The target is protein YukD of the WXG100 protein secretion system (Wss) from Eubacteriales; the sequence shown may be one domain of it.

Target sequence: MNEEKIIMTLHIHKTNQYVDIEVPLNISANELIYSLCKGYHLDIDLNDISQRHLKTENPIALLKGDKLISEFNLRDGTKINYTR

Starting binder, a 64-residue minibinder: MEFLRLGYRIVYVIRVRDRKTGSESLIVVFRHKNEPVVYRAVSPREQREVRRIAERAEKEAENQ

Predicted complex (target, then binder):
Amino acid sequence: MNEEKIIMTLHIHKTNQYVDIEVPLNISANELIYSLCKGYHLDIDLNDISQRHLKTENPIALLKGDKLISEFNLRDGTKINYTR
Amino acid sequence: MEFLRLGYRIVYVIRVRDRKTGSESLIVVFRHKNEPVVYRAVSPREQREVRRIAERAEKEAENQ
């Protein structure tokens, strides 16, 4: 069984960086948030539930909670807008 | 990578590429005793090791 993945763009607005990320569809939004926070050093306070989300466009969605990435109807090229 | 020798198991990997510089890295998530540990593999050697192990695990899953 092939593991499915999606390619998204992380747009870090403070530095105007565009980072392509290849994310497994079978992980949750919480796992993605945790991974980016710890591995790519995003300034997200994981103990603050109001910060534990990622906002996207194409489509517009709010990635949060324990839903799997596959459940948000995303597509290759969906952009995560990190504005902090 | 020392985590693998200590019995940590790769749970998933996120490939990362900075569009401007072309720099690549892997965000690797391991599991040990229900606690996830995140490691970023930046060097080519580390990235190759992670990819090799992840590919082996994927092939083993397909055979089950």

Every structure here is computed, not measured, and so is every outcome: each verdict reflects how favorably a structure prediction model judges the interface of that variant, and whether any of these designs really binds is unknown.

The first round tries Tyr12→Phe/Glu62→Ala on the starting design, which serves as the first reference. The variant is expected to bind about as well, so the reference stays. Tyr12, on the binder's first strand, lies against target Ile27 and Glu31, and its side chain hydrogen-bonds to Ser35 and to the backbone of Glu31. Phe12 gives up both hydrogen bonds but keeps the ring against Ile27 and Glu31 and now rests on Ser35 too. Perhaps the aromatic surface matters more here than the hydroxyl. Position 62, on the second helix, has no steady target contact before or after.

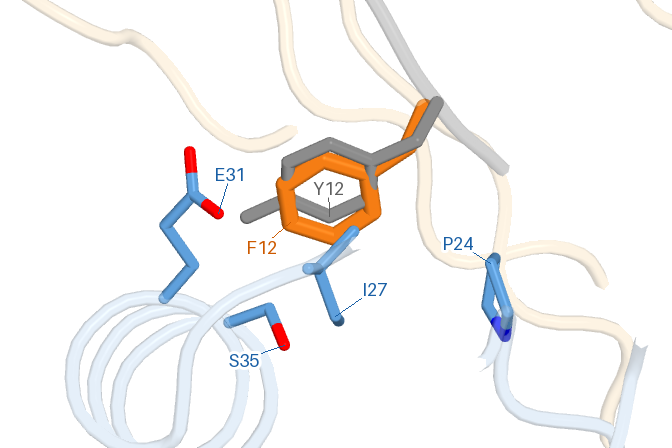
Close-up of Tyr12→Phe, with the old side chain in gray, the new one in orange and target residues Pro24, Ile27, Glu31 and Ser35 in blue. In every panel, a dashed line is a polar contact in that particular model; the text follows the consensus of the predictions, so the two can differ.

The next round carries Asp18→Pro/Arg19→Met/Glu58→Ile. This variant is expected to be a far weaker binder, and the reference is unchanged. In the reference, Asp18 at the end of the first strand hydrogen-bonds to target Gln17. Arg19, in the loop just after it, bonds to Thr9, pairs backbone to backbone with Tyr18 and forms a salt bridge with Asp20. With the edits in place, the model no longer settles on a trustworthy arrangement of the two chains, so there are no new contacts to compare. Proline lacks the backbone hydrogen that strand pairing uses, which makes Pro18 a plausible culprit, though three edits arrive together.

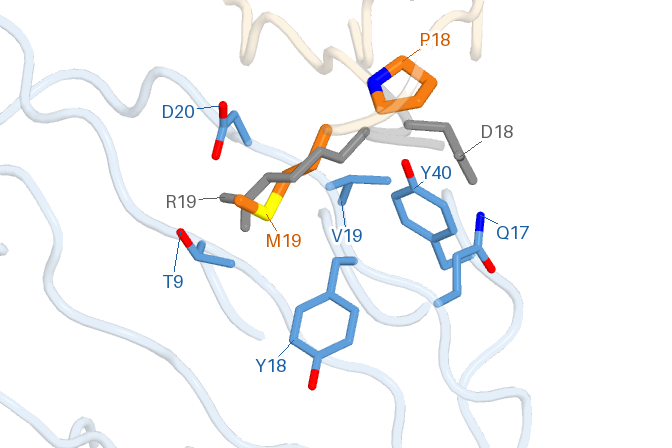
Close-up of Arg19→Met and Asp18→Pro, with target residues Thr9, Gln17, Tyr18, Val19, Asp20 and Tyr40.

Arg17→Glu/Glu62→Tyr comes next, and it is expected to be neither a stronger nor a weaker binder than the reference, which stays. Arg17, on the first strand, does two things: its backbone pairs with that of target Asp20, and its side chain forms a salt bridge with the same residue. Glu17 keeps the backbone pairing and loses the salt bridge, as it must with a negative charge facing another. That the prediction hardly moves suggests the salt bridge contributes little. Tyr62 finds no steady contact on the target.

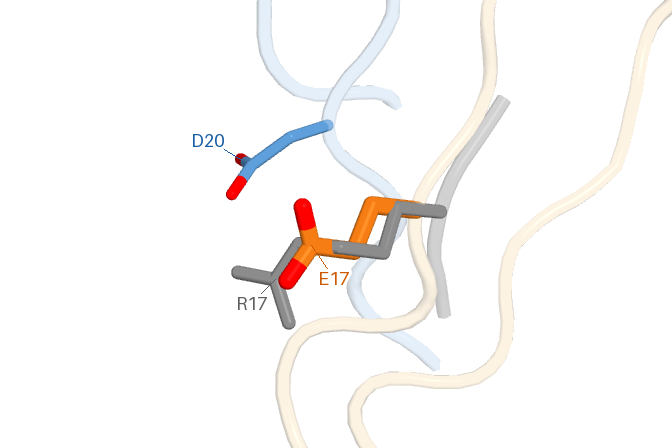
Close-up of Arg17→Glu, with target residue Asp20.

With Leu4→Ala/Glu58→Lys, the variant is expected to be a stronger binder, and it becomes the new reference. Both positions are on helices, Leu4 on the first and Glu58 on the second, and neither side chain touches the target steadily before or after the edits. The contacts therefore don't explain the gain, and nothing in this round says which edit deserves it. Both are carried forward.

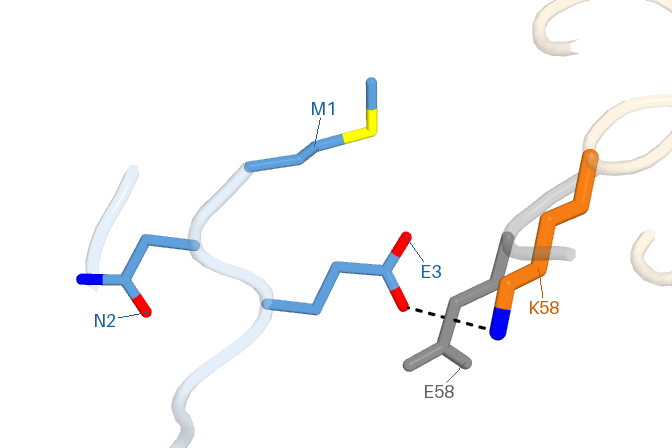
Close-up of Glu58→Lys, with target residues Met1, Asn2 and Glu3.

Three tyrosines go onto that reference in one round: Arg15→Tyr/Arg19→Tyr/Ser25→Tyr. The result is expected to be a far weaker binder and is set aside. Arg15 pairs with target Glu22 through its backbone and through a salt bridge; Tyr15 keeps the backbone pairing and the side-chain contact but not the charge. Tyr19 still pairs with Tyr18 and gains a hydrogen bond to Asp20, yet loses the bond to Thr9 and the salt bridge. Tyr25, on the second strand, presses on target Tyr40, which Ser25 only grazes. Nearby, the binder's Asp18 loses its bond to Gln17 and Arg40 its contact with Tyr40. Losing two positive charges beside acidic residues may hurt, but the three edits can't be separated.

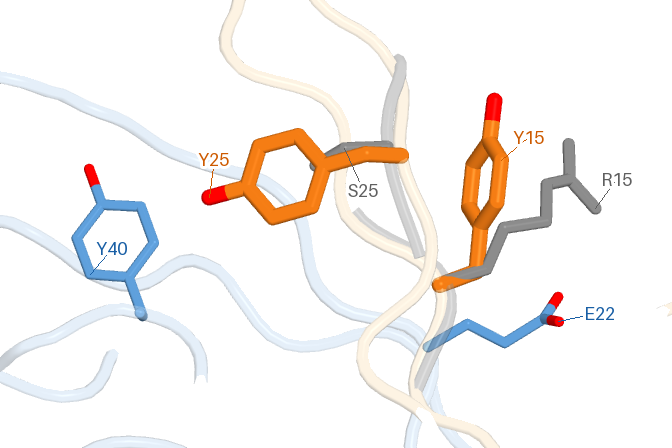
Close-up of Arg15→Tyr and Ser25→Tyr, with target residues Glu22 and Tyr40.

Position 12 returns in Tyr12→His/Val13→Arg. This pair is expected to be a far weaker binder, so the reference holds. His12 still reaches Ile27 and Glu31 and still bonds to Ser35, losing only the bond to the backbone of Glu31. Arg13 touches target Glu22 and Pro24 as lightly as Val13 did. So small a change in contacts doesn't account for so large a drop. The added polarity of histidine against Ile27 may be part of it, but Arg13 could equally be responsible.

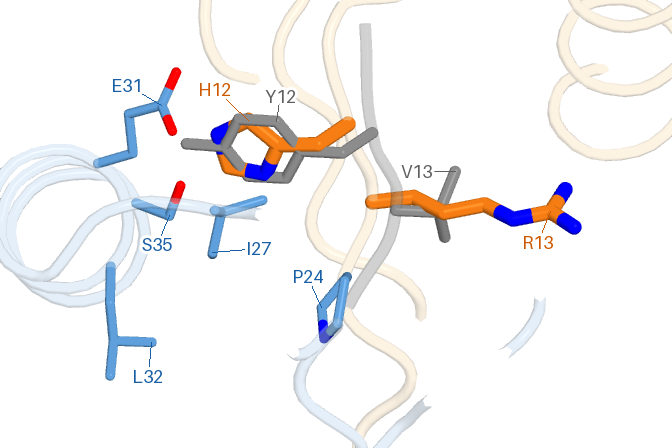
Close-up of Tyr12→His and Val13→Arg, with target residues Pro24, Ile27, Glu31, Leu32 and Ser35.

Arg17→Phe/Pro36→Ala follows. It is expected to be a weaker binder than the reference, which remains in place. Phe17 keeps the backbone pairing with target Asp20 and drops the salt bridge, just as Glu17 does without a penalty, so the missing salt bridge alone is a poor explanation. Pro36, on the third strand, lies against target Tyr34 and bonds to it through its backbone; Ala36 keeps that bond, but its smaller side chain no longer covers the tyrosine. The lost surface may matter, though Phe17 can't be cleared.

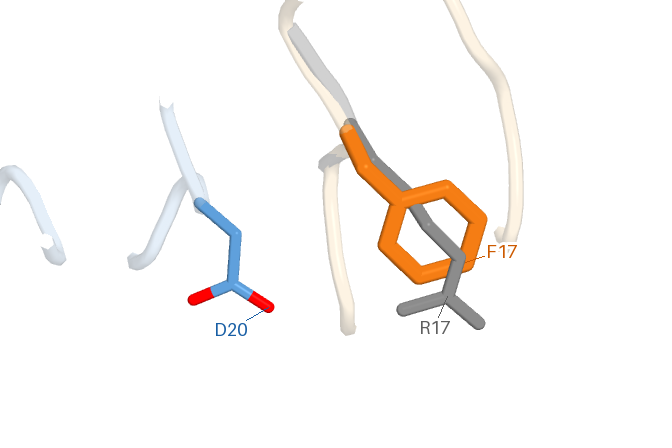
Close-up of Arg17→Phe, with target residue Asp20.

Asp18→Thr/Arg40→Lys leaves the expected binding about level with the reference, and neither edit is kept. Thr18 loses the hydrogen bond to target Gln17 and only brushes Gln17, Tyr18 and Val19. Lys40, on the third strand, still covers Tyr40 and adds contact with Gly39, including a hydrogen bond to its backbone. Lysine keeps arginine's positive charge and long reach, which probably lets it do much the same work.

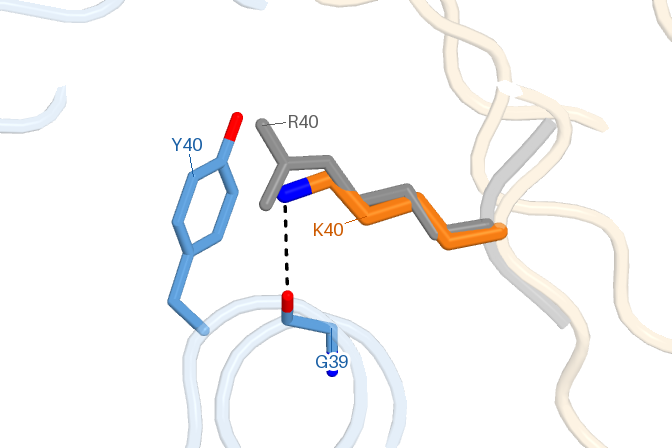
Close-up of Arg40→Lys, with target residues Gly39 and Tyr40.

The loop residue is tested again in Arg19→Leu/Lys58→Phe, and once more the variant is expected to bind about as well as the reference, which stays. Leu19 gives up the hydrogen bond to target Thr9 and the salt bridge with Asp20. It retains the backbone pairing with Tyr18 and spreads over Tyr18, Val19 and Asp20. Greasy contact may be making up for the lost polar bonds. Phe58 merely brushes Met1 of the target.

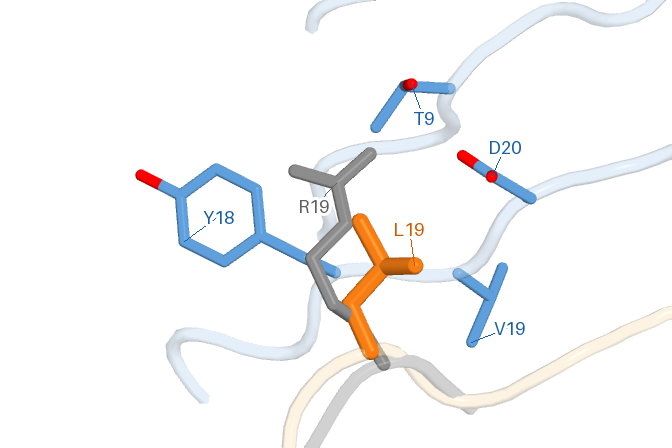
Close-up of Arg19→Leu, with target residues Thr9, Tyr18, Val19 and Asp20.

Two neighbors on the first strand change in Val16→Asn/Arg17→Pro. The variant is expected to be a far weaker binder, and the reference is untouched. Val16 rests on target Val19, Ile21 and Tyr40, while Arg17 pairs with Asp20. After the edits the predicted complex has no reliable arrangement, so the new contacts can't be read. As at position 18, proline can't offer a backbone hydrogen for strand pairing, a likely source of trouble; polar Asn16 among hydrophobic neighbors may add to it.

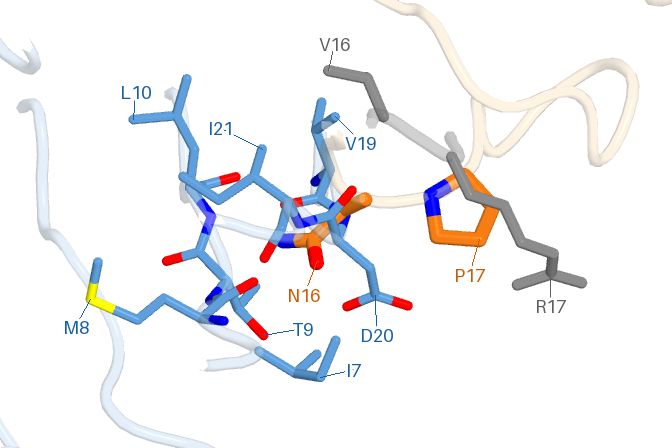
Close-up of Val16→Asn and Arg17→Pro, with the variant laid onto the earlier design's pose and target residues Ile7, Met8, Thr9, Leu10, Val19, Asp20 and Ile21.

Tyr12→Phe reappears in Tyr12→Phe/Val29→Thr/Pro36→Val. This variant is expected to be a stronger binder and becomes the reference, with all three edits carried forward. Phe12 again trades its hydrogen bonds for contact with target Ile27, Glu31 and Ser35. Thr29, on the second strand, grazes Ser35 just as Val29 did. Val36 loses the backbone bond to Tyr34 and most of the contact with it, while the binder's Ile27 gains Gly39 and its Val38 gains Ser35. These new hydrophobic contacts may outweigh what is lost at 36, but no single edit can claim the gain.

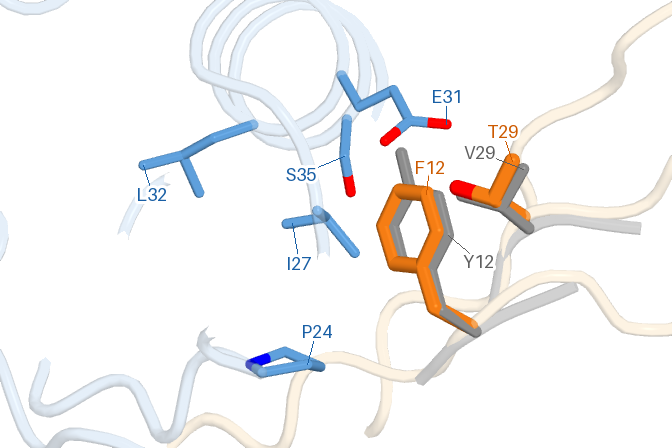
Close-up of Tyr12→Phe and Val29→Thr, with target residues Pro24, Ile27, Glu31, Leu32 and Ser35.

On this reference comes Val16→Ala/Lys33→Arg, which is expected to be a stronger binder still and takes over as the reference. Ala16 only skims target Val19, Asp20, Ile21 and Tyr40, where Val16 had firmer contact with Val19 and Ile21. Close by, the binder's Ile14 now rests on Ile21, and Arg40 reaches Gly39 but loses its hydrogen bond to Tyr40. Arg33, in a loop, stays clear of the target. A smaller residue at 16 may let its neighbors settle better, though the contacts alone don't establish that.

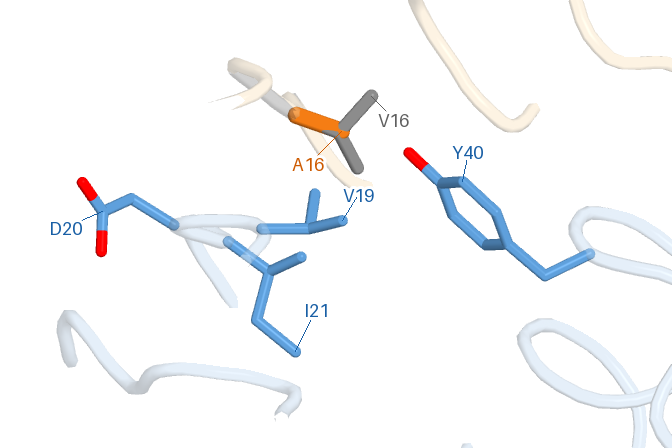
Close-up of Val16→Ala, with target residues Val19, Asp20, Ile21 and Tyr40.

Val13→Leu/Ala16→Val/Arg40→Gln puts valine back at 16 alongside two other edits. It is expected to be a weaker binder, and the reference stays. Val16 recovers its contacts with target Val19, Ile21 and Tyr40, yet Ile14 lets go of Ile21 and Val38 of Ser35. Leu13 changes nothing visible. Gln40 only grazes Gly39 and Tyr40, possibly because it is shorter than arginine and uncharged. More contact at 16 clearly doesn't rescue the set, but the blame can't be divided.

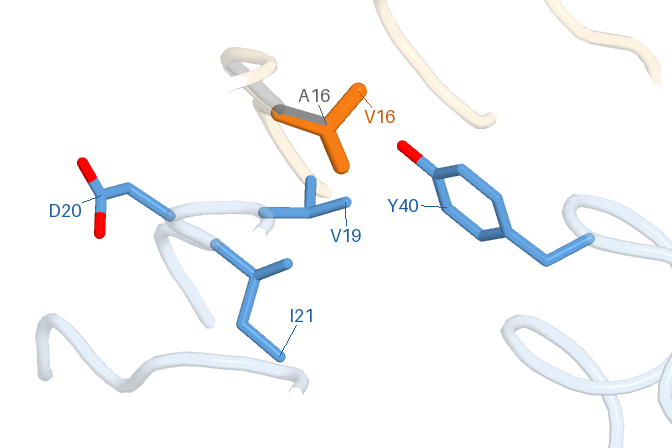
Close-up of Ala16→Val, with target residues Val19, Asp20, Ile21 and Tyr40.

Ser43→Ala/Lys58→Ala is expected to bind about as well as the reference, which is kept. Ser43 is in a loop and Lys58 on the second helix; neither has a steady target contact, and neither alanine gains one. The flat result fits that distance from the interface.

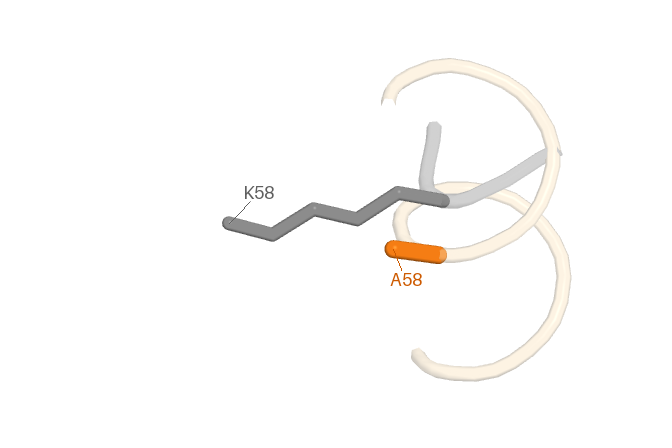
Close-up of Lys58→Ala, with no target residue close enough to be drawn.

Ile53→Ala/Lys58→Ala repeats the second edit with a different partner. This time the variant is expected to be a weaker binder, and the reference stands. Neither residue touches the target before or after. Since Lys58→Ala costs nothing noticeable beside Ser43→Ala, suspicion falls on Ile53, a large hydrophobic side chain on the second helix that may help hold the binder itself together.

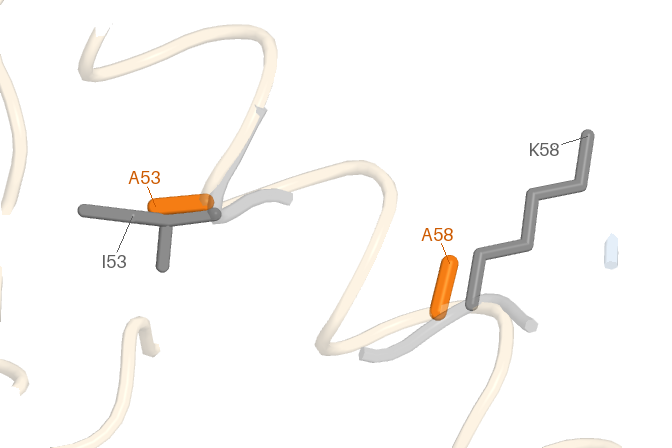
Close-up of Lys58→Ala and Ile53→Ala, with no target residue close enough to be drawn.

Phe12→Met/Val38→Gln alters two contact residues at once. It is expected to be a weaker binder, so the reference doesn't change. Met12 keeps target Ile27 and Glu31 but loses Ser35. Gln38, on the third strand, keeps Tyr34 and Lys38 and also loses Ser35. Giving up an aromatic ring at one position and a nonpolar side chain at the other plausibly weakens this patch, in shares the round can't settle.

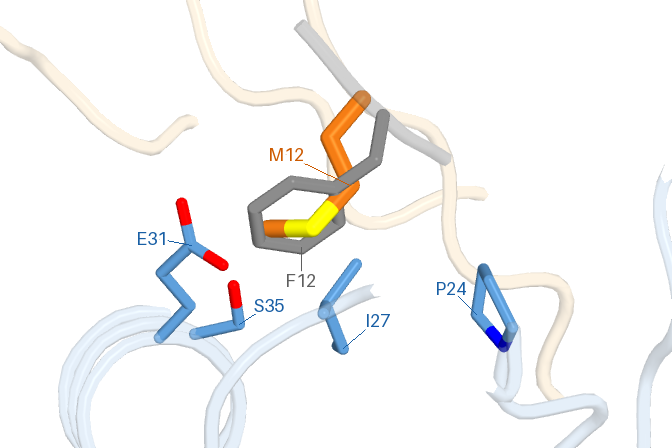
Close-up of Phe12→Met, with target residues Pro24, Ile27, Glu31 and Ser35.

Ile10→Leu/Ser23→Lys is expected to match the reference, and neither edit is adopted. Position 10 is on the first strand and position 23 on the second, and both are without steady target contact throughout. Leucine is about as hydrophobic as isoleucine, and Lys23 has no target partner, so little change is unsurprising.

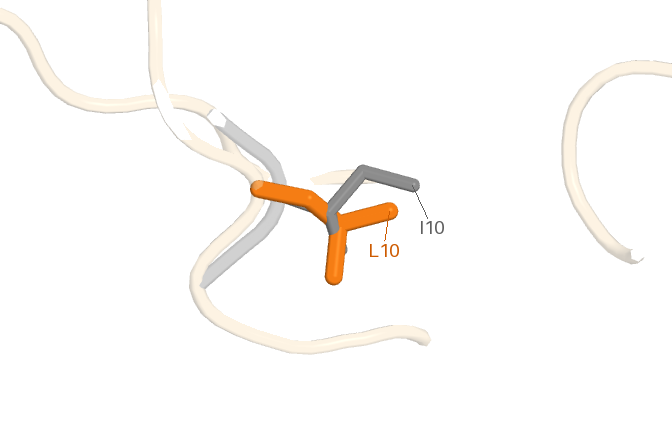
Close-up of Ile10→Leu, with no target residue close enough to be drawn.

The overall best is therefore the reference set by Val16→Ala/Lys33→Arg, which also carries Leu4→Ala, Glu58→Lys, Tyr12→Phe, Val29→Thr and Pro36→Val. It is expected to be a far stronger binder than the starting design.

Best design: MEFARLGYRIVFVIRARDRKTGSESLIVTFRHRNEVVVYRAVSPREQREVRRIAERAKKEAENQ

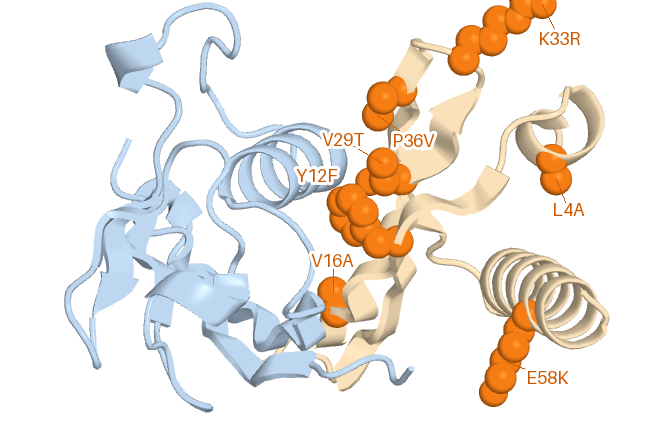
The whole final complex, with the target in pale blue, the binder in pale orange and the side chains that differ from the start as orange spheres.

For this target, the predictions favor a binder whose first strand pairs cleanly with the target's Tyr18 to Glu22 stretch. Arg15, Arg17 and Arg19 all make backbone pairings there, and both variants with proline in this stretch, at 17 or 18, fare far worse, so proline is best avoided. The side chains are more forgiving: Glu at 17, Thr at 18 and Leu at 19 each pass without a clear cost. Arg15 suits acidic Glu22, but its charge is tested only among three tyrosine edits.

Position 12 favors an aromatic side chain against Ile27, Glu31 and Ser35. Phe serves at least as well as Tyr, while His and Met appear only in weaker variants, each with a second edit. Position 38 seems to want a nonpolar residue beside Tyr34 and Ser35, and Ile27 of the binder, never edited, adds hydrophobic contact with Ser35 and Tyr40. At 16, small Ala sits in the best design and polar Asn in a failed one, though neither is tested alone. Position 40 favors a long, positive side chain over Gly39 and Tyr40: Lys stands in for Arg, while Gln appears in a weaker set. Position 36 tolerates Val in a winning combination; Ala there comes with a loss that Phe17 may share.

Away from the interface, position 58 is permissive, but Ile53 looks worth keeping. The broader lesson is that more contacts don't reliably mean stronger predicted binding: Ala16 touches less than Val16 and still belongs to the best design.